# Mutating a minibinder against a Paenibacillus MPN domain-containing protein

The target is an MPN domain-containing protein from Paenibacillus, or possibly one domain of it: MALPIAIMESIYREMVRYGLSLLPEEACGVLSGFRTAEGIWTADRFDPVANLSPEPRTSFAMDPAGLIPVLHAAAKQGREVVGFVHSHPSSAPIPSDPDLSTSWHTVPSHWILSLQTPSVPTAGVYRYFRDSSGRMRYEPLSFHILPDSL

The starting binder has 64 residues in three helices: MDRFIELLMRYLEEIREDNYDPEKAKRLLREMLKISRKYFKLSKKEAEEEFRILFEDVEEEARR

Structure prediction before any mutation:
């Protein structure tokens, strides 16, 4: 059985709150955590990263000054990078063509929060990959929101 | 950009080990710093500041 990706409920709520606080701009950041004995990637920490896109309402570019230290700290703490997160203030939680132009396809997952209806946030989770022609593609991943045990 | 991400992932994998090799880690950081100037359009000083904390942590491990 293919095991999905998981996120602790408090962390999911935290990243939604962060995304809402940045409306109408796209929020972004890093999910880190661990891989269970069953092989499930489980996110138990969200680290926001500043969005340096020149068009932040419709695109994102994570600030290296925030991103690299977050990744460094996670590695020093023995934490796994579960995925990257960004928000869509006005659209569905589906990767756009600009989202797919990333070089980060080897990150285990890409999380997209749709805040187009702020009172009813939704999320999609994806893995990115290059097909045989070199084009970036995506496929959806199942995810579960787990009750907190921290 | 692909090269920078490759180096970053190798660096992160290296420093995850309890007794990692600080000289190997520093070599990876120096290469990343050099490349980052081109890809992020950073001056030498800006790139050095972005990597300062990482170098400090690796130097601390080297003195262990």
């Amino acid at each position: 059985m293919a095991l999905p990706i998981a996120i602790m409920e408090s962390i999911y709520r935290e990243m939604v709150r962060y995304g809402l606080s940045l409306l109408p701009e796209e929020a972004c950041g890093v999910l880190s955590g661990f891989r269970t004995a069953e092989g499930i990637w489980t996110a138990d920490r969200f680290d926001p990263v500043a969005n340096l896109s020149p068009e932040p309402r419709t695109s994102f570019a994570m600030d290296p000054a925030g991103l690299i230290p977050v990744l460094h700290a996670a590695a020093k703490q023995g934490r796994e990078v579960v995925g990257f997160v960004h928000s869509h203030p006005s659209s569905a939680p589906i990767p756009s063509d600009p989202d797919l132009s990333t070089s980060w396809h080897t990150v285990p997952s890409h999380w997209i929060l749709s805040l187009q209806t702020p009172s009813v946030p939704t999320a999609g989770v994806y893995r990115y990959f290059r097909d045989s022609s070199g084009r970036m593609r995506y496929e959806p991943l199942s995810f579960h929101i787990l009750p907190d045990s921290l | 950009m692909d090269r920078f991400i490759e180096l970053l992932m190798r660096y992160l994998e290296e420093i995850r080990e309890d007794n990692y090799d600080p000289e190997k880690a520093k070599r990876l950081l120096r290469e990343m710093l050099k490349i980052s100037r081109k890809y992020f359009k950073l001056s030498k000083k800006e790139a050095e500041e972005e990597f300062r904390i990482l170098f400090e942590d690796v130097e601390e491990e080297a003195r262990r």

The site spans a helical stretch of the target from Pro64 to Lys76, the following loop from Gly78 to Glu80, and another loop around Ser103 and Trp104. Each variant mutates the template, meaning the best binder so far. All structures and outcomes here are computed predictions, and none has been checked by experiment.

## Asp2Gln + Leu8Phe

Is Asp2Gln + Leu8Phe a gain or a loss for binding, in your view? A loss, the prediction says. In the template's first helix, Asp2 hydrogen-bonds to target Ser103 and Leu8 rests against target Trp104. The variant cannot be placed reliably, so it is unclear whether the lost charge or the bulkier ring matters.

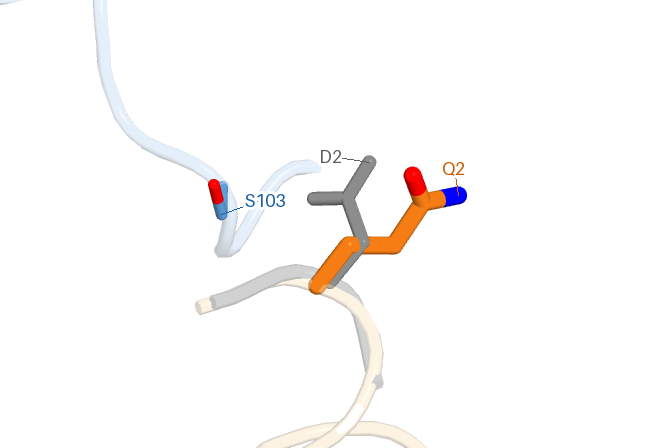
Asp2Gln overlaid on the template's pose near target Ser103, with the old side chain gray, the new one orange and the target blue. Each close-up shows one of several predicted models, with close polar atoms joined by dashes; the text goes by what most predictions agree on, which may be fewer bonds.

## Ile5Tyr + Tyr11Met

Is Ile5Tyr + Tyr11Met going to bind the target worse? Yes, weaker binding is predicted. Also in the first helix, Ile5 lies against target Ser103 and Trp104, while Tyr11 hydrogen-bonds to target His72. Methionine lacks tyrosine's hydroxyl, and a ring at position 5 may crowd the loop, but there is no dependable pose to confirm either idea.

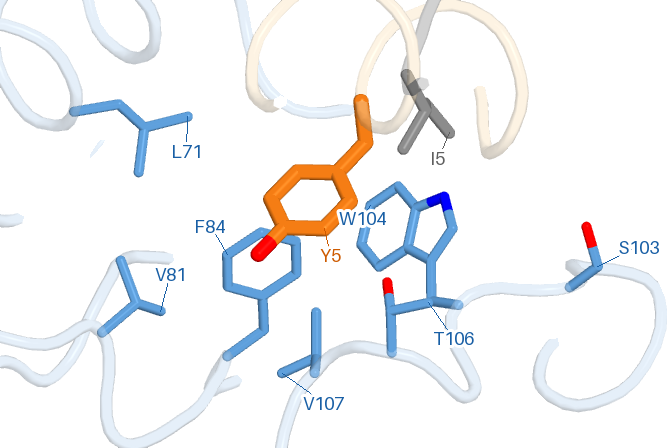
Ile5Tyr with target residues including Ser103, Trp104 and Thr106.

## Glu50Ala

Should Glu50Ala be avoided? No, it greatly boosts predicted binding. Glu50, in the binder's third helix, hydrogen-bonds to the backbone of target Ala65 but puts a negative charge near target Asp63. Alanine gives up that bond and still touches Ala65. Relief from repulsion probably outweighs the lost bond.

Elsewhere, binder Arg16, Leu42 and Phe51 gain packing against target Gly78, Pro64 and Ile68, respectively, while binder Ile15 leaves target Lys76. This variant becomes the template.

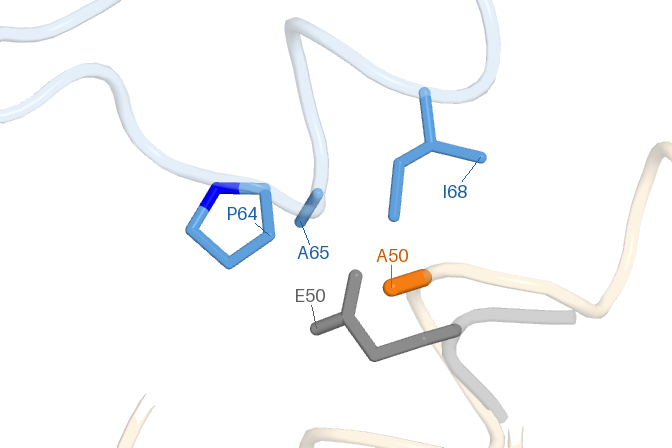
Glu50Ala beside target Pro64, Ala65 and Ile68.

## Asp2Pro + Phe4Trp + Leu12Tyr + Leu54Gln

Could Asp2Pro + Phe4Trp + Leu12Tyr + Leu54Gln give the binder a tighter hold? No, the modelled hold is far looser. The larger side chains do reach further. Where binder Phe4 only grazes target Ile68, tryptophan covers Pro64, Leu67 and Ile68. Binder Tyr12 keeps leucine's contacts with target Leu71 and Ala75 and adds hydrogen bonds to the backbone of Arg79 and Val81.

However, the binder shifts. Its position 2 loses the bond to target Ser103, position 54 leaves target Pro69, and Leu8 trades target Trp104 for the target helix. The added bulk may pull the binder from a better seat, though no single mutation can be blamed.

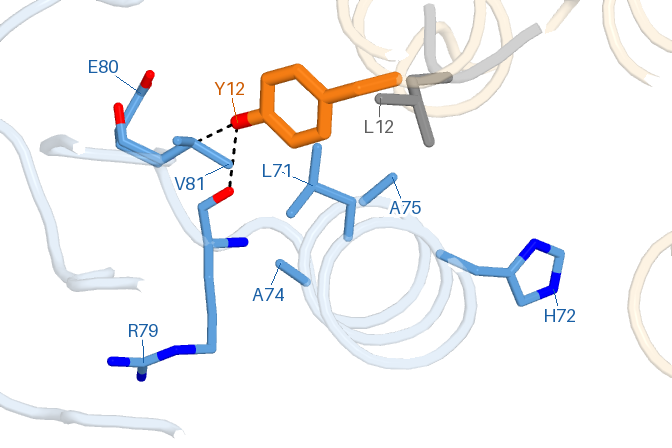
Leu12Tyr with target residues including Leu71, Ala75, Arg79 and Val81.

## Met1Glu + Leu54Pro

What is your call on Met1Glu + Leu54Pro: keep, cut, or indifferent? Keep; predicted binding improves. At the binder's tip, Met1 touches target Ser103, whereas glutamate finds no lasting partner. In the third helix, proline retains leucine's contact with target His72 but gives up Ile68 and Pro69.

Meanwhile, binder Phe4, Ile15 and Ala50 gain packing against target Ile68, Lys76 and Pro64, respectively, and binder Asp57 loses its packing against Lys76. Proline often bends a helix and might reseat this one, but its effect is not isolated. Both mutations enter the template.

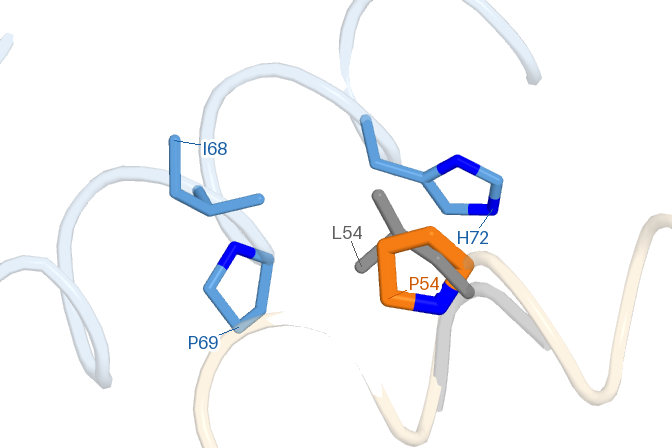
Leu54Pro beside target Ile68, Pro69 and His72.

## Met9Leu + Arg16Glu + Pro54Tyr + Asp57Phe

Would you count Met9Leu + Arg16Glu + Pro54Tyr + Asp57Phe as a gain or a loss? A large predicted loss, with no trustworthy pose. Template Arg16 bonds to the backbone of target Gly78 and Arg79 and forms a salt bridge with Glu80, which glutamate would probably repel. Template Asp57 bonds to target His72 and pairs with Lys76, roles phenylalanine cannot fill. Binder Met9 and Pro54 touch target Trp104 and His72, respectively, so replacing them may also contribute.

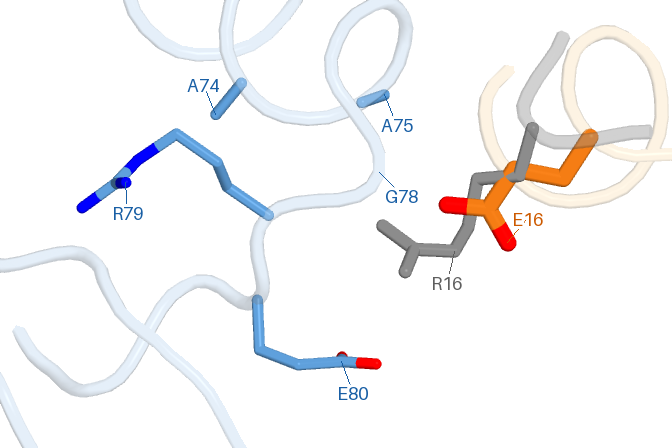
Arg16Glu overlaid on the template's pose near target Gly78, Arg79 and Glu80.

## Phe4Leu + Leu8Tyr + Leu42Tyr + Phe51Leu

Will Phe4Leu + Leu8Tyr + Leu42Tyr + Phe51Leu bind worse? Yes, far worse by prediction, and its placement is uncertain. In the template, Phe4, Leu8 and Phe51 gather around target Ile68, Leu8 also meets target Trp104, and Leu42 meets target Pro64. Shrinking both rings while enlarging both leucines plausibly spoils this hydrophobic fit.

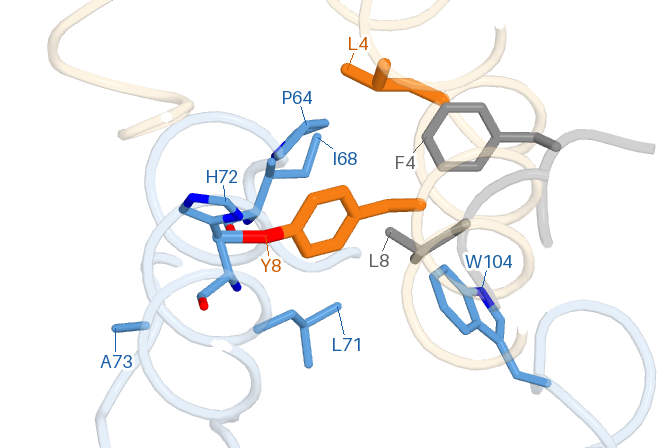
Leu8Tyr and Phe4Leu with target residues including Pro64, Ile68 and Trp104.

## Ile5Val + Ile15Val + Tyr39Phe + Leu42Ile

Should a designer avoid Ile5Val + Ile15Val + Tyr39Phe + Leu42Ile? No, it raises predicted affinity. Tyr39, in the binder's second helix, only brushes target Trp104, whereas phenylalanine settles against both Ser103 and Trp104. Binder Val5 adds target Ser103 to the existing Trp104 contact, binder Val15 keeps target Lys76 but releases His72 and Ala75, and binder Ile42 stays on target Pro64.

Binder Phe40 also gains target Leu67, while binder Met9 leaves Trp104. Small trims may let the surfaces sit closer. The credit belongs to the whole set, which joins the template.

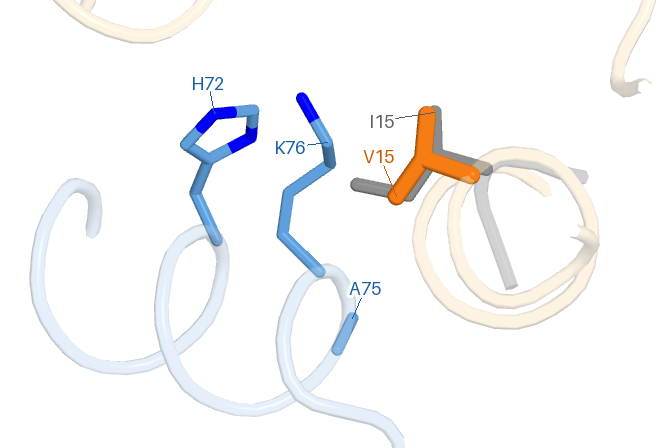
Ile15Val beside target His72, Ala75 and Lys76.

## Val5Gln + Leu8Phe + Ala50Thr + Asp57His

Might Val5Gln + Leu8Phe + Ala50Thr + Asp57His tighten the hold? No, a much looser hold is expected. Template Val5 and Leu8 meet target Trp104, Ala50 meets target Pro64, and Asp57 hydrogen-bonds to target His72. Every replacement is larger, so crowding is plausible, but no convincing arrangement emerges to show where.

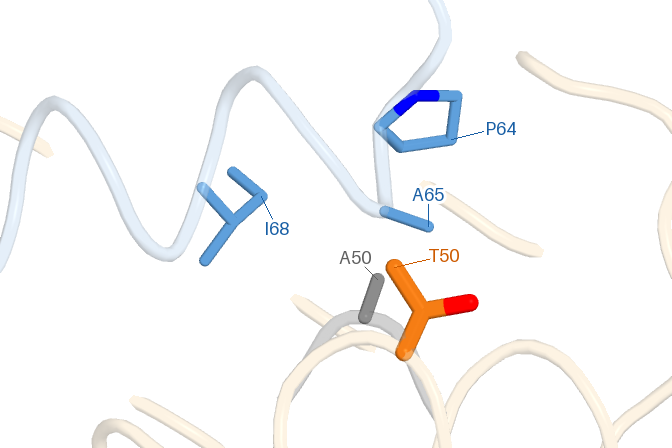
Ala50Thr overlaid on the template's pose near target Pro64, Ala65 and Ile68.

## Val5Ile + Ala50Glu

Keep, cut, or indifferent: where does Val5Ile + Ala50Glu fall? Cut; computed binding worsens sharply, leaving no reliable pose. Both mutations restore starting residues, one beside target Ser103 and Trp104, the other beside target Pro64. Given the earlier result for Glu50Ala alone, renewed repulsion from target Asp63 is a likely cause, although isoleucine may contribute.

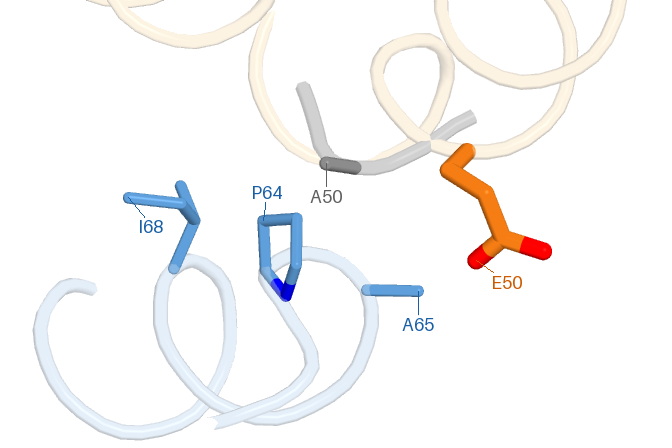
Ala50Glu overlaid on the template's pose near target Pro64, Ala65 and Ile68.

## Lys34Arg

Does Lys34Arg strike you as a gain or a loss? Seemingly neither; the prediction is a wash. At this position in the binder's second helix, neither side chain makes lasting contact with the target, and the positive charge is preserved. The template keeps lysine.

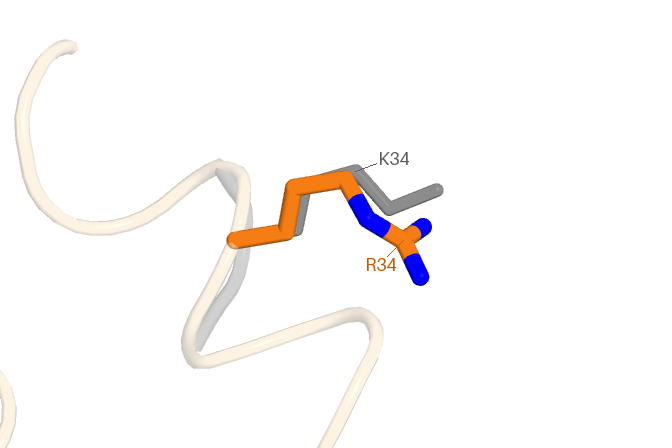
Lys34Arg, with no target residue near enough to draw.

## Ile53Glu

Is Ile53Glu going to bind less well? No, about equally, as modelled. Ile53, in the binder's third helix, just skims target His72, and glutamate only grazes Pro69 and His72. At this edge of the interface, the charge can probably stay in water. The template is unchanged.

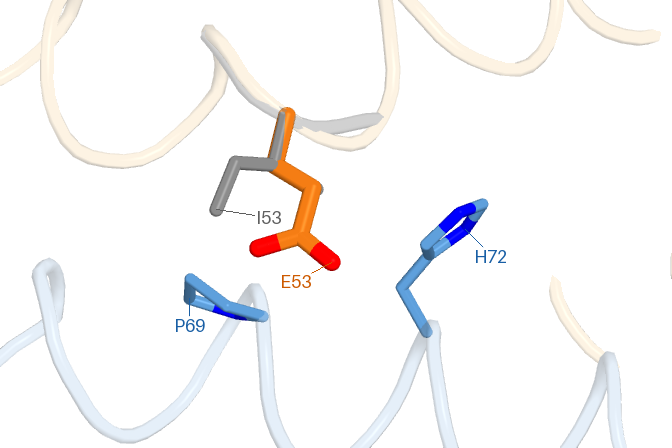
Ile53Glu beside target Pro69 and His72.

## Val5Met + Arg16Asn + Phe51Met + Pro54Ser

Is Val5Met + Arg16Asn + Phe51Met + Pro54Ser one to avoid? Yes, predicted binding drops steeply, and the binder has no clear placement. Asparagine is short and neutral, so it cannot reproduce the salt bridge from binder Arg16 to target Glu80. Template Val5, Phe51 and Pro54 rest against target Trp104, Ile68 and His72, respectively, so the damage could be spread across the interface.

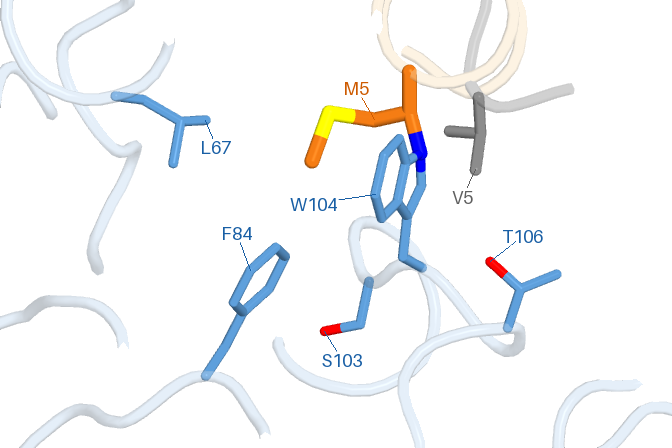
Val5Met with target residues including Leu67, Ser103 and Trp104.

## Asp2Phe + Arg16Tyr

Could Asp2Phe + Arg16Tyr grip the target more tightly? No, the predicted grip is far weaker. In this template, Asp2 and Arg16 form salt bridges at opposite ends of the first helix, with target Arg130 and Glu80, respectively. Uncharged rings can form neither, which may explain why no credible pose appears.

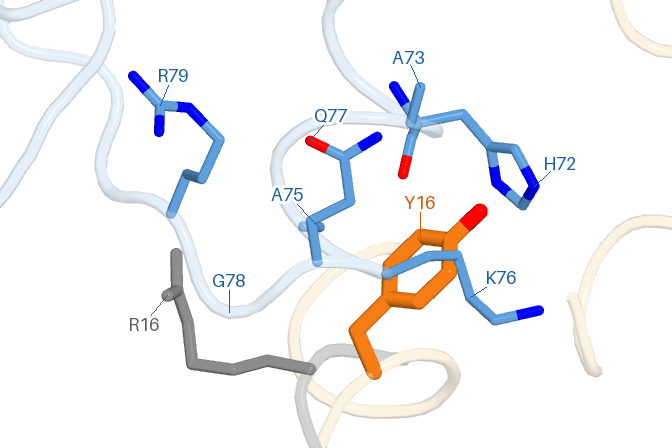
Arg16Tyr overlaid on the template's pose near target Ala75, Gly78 and Arg79.

## Leu8Gln + Ile42Trp

Would you keep Leu8Gln + Ile42Trp, cut it, or be indifferent? Cut; expected binding is much worse. Glutamine puts a polar amide where binder Leu8 meets target Trp104, and tryptophan puts a large ring where binder loop residue Ile42 meets target Pro64. Either could disrupt packing, but the pose is too uncertain to tell.

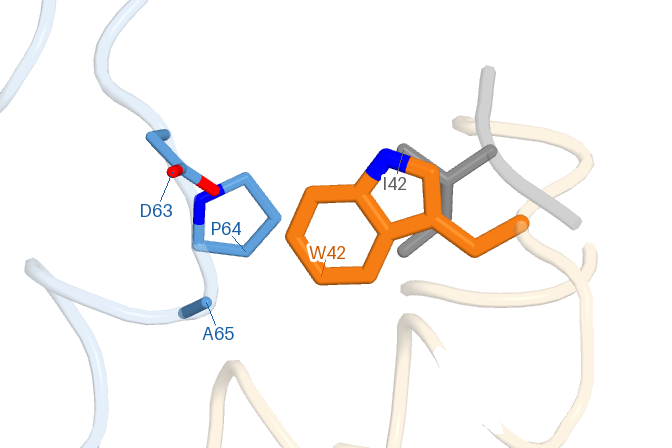
Ile42Trp overlaid on the template's pose near target Asp63, Pro64 and Ala65.

## Val5Ile + Arg16Glu

In your view, is Val5Ile + Arg16Glu a gain or a loss? A large loss, as computed. Binder Glu16 merely brushes target Ala75, losing arginine's backbone bonds and its salt bridge with target Glu80. Binder Ile5 keeps target Trp104 but loses Ser103. The binder shifts, its Phe39 leaving target Ser103 and its Phe40 leaving target Leu67. Charge reversal seems the likelier cause, since earlier templates accommodate Ile5, but neither mutation is tested alone.

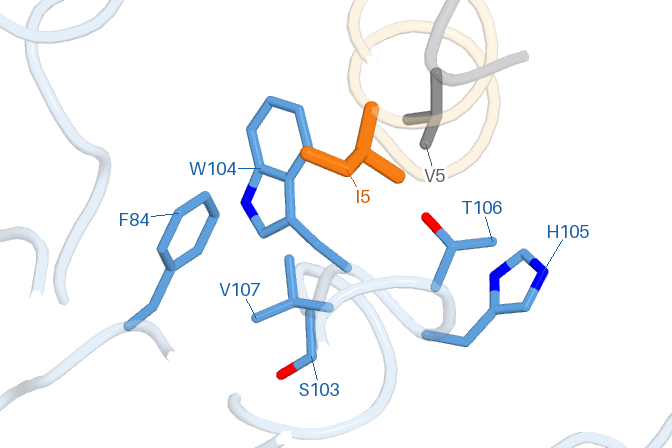
Val5Ile with target residues including Ser103, Trp104 and His105.

## The resulting design and its interface

The best design overall carries Met1Glu + Ile5Val + Ile15Val + Tyr39Phe + Leu42Ile + Glu50Ala + Leu54Pro. It is predicted to bind far better than the start, with a confidently modelled interface.

Its sequence is: EDRFVELLMRYLEEVREDNYDPEKAKRLLREMLKISRKFFKISKKEAEEAFRIPFEDVEEEARR

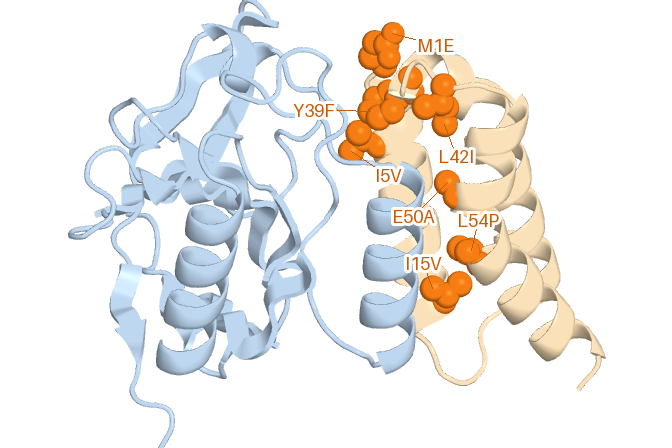
The whole final complex, with the target pale blue, the binder pale orange and side chains that differ from the start as orange spheres.

The predictions favor a closely fitted hydrophobic face. Binder Val5, Leu8 and Phe39 cover target Trp104, while the rings of binder Phe4, Phe40 and Phe51 meet target Ile68. Binder Ile42 and a small, neutral Ala50 suit target Pro64. Further along the target helix, binder Leu12 meets Leu71 and Ala75, binder Val15 meets Lys76, and binder Pro54 meets His72.

Around that face, they favor matched polar partners: arginine at binder position 16 for target Glu80 and the neighboring backbone, aspartate at 2 for target Arg130, and hydrogen-bonding side chains at 11 and 57 for target His72. Binder positions 34 and 53 tolerate the mutations tried.

The clearest thing to avoid is a negative charge at binder position 50, near target Asp63. Less certainly, because those mutations come in groups, the predictions also disfavor replacing binder Arg16, Leu8 or Asp57, and putting bulky side chains at binder positions 5, 12 or 42.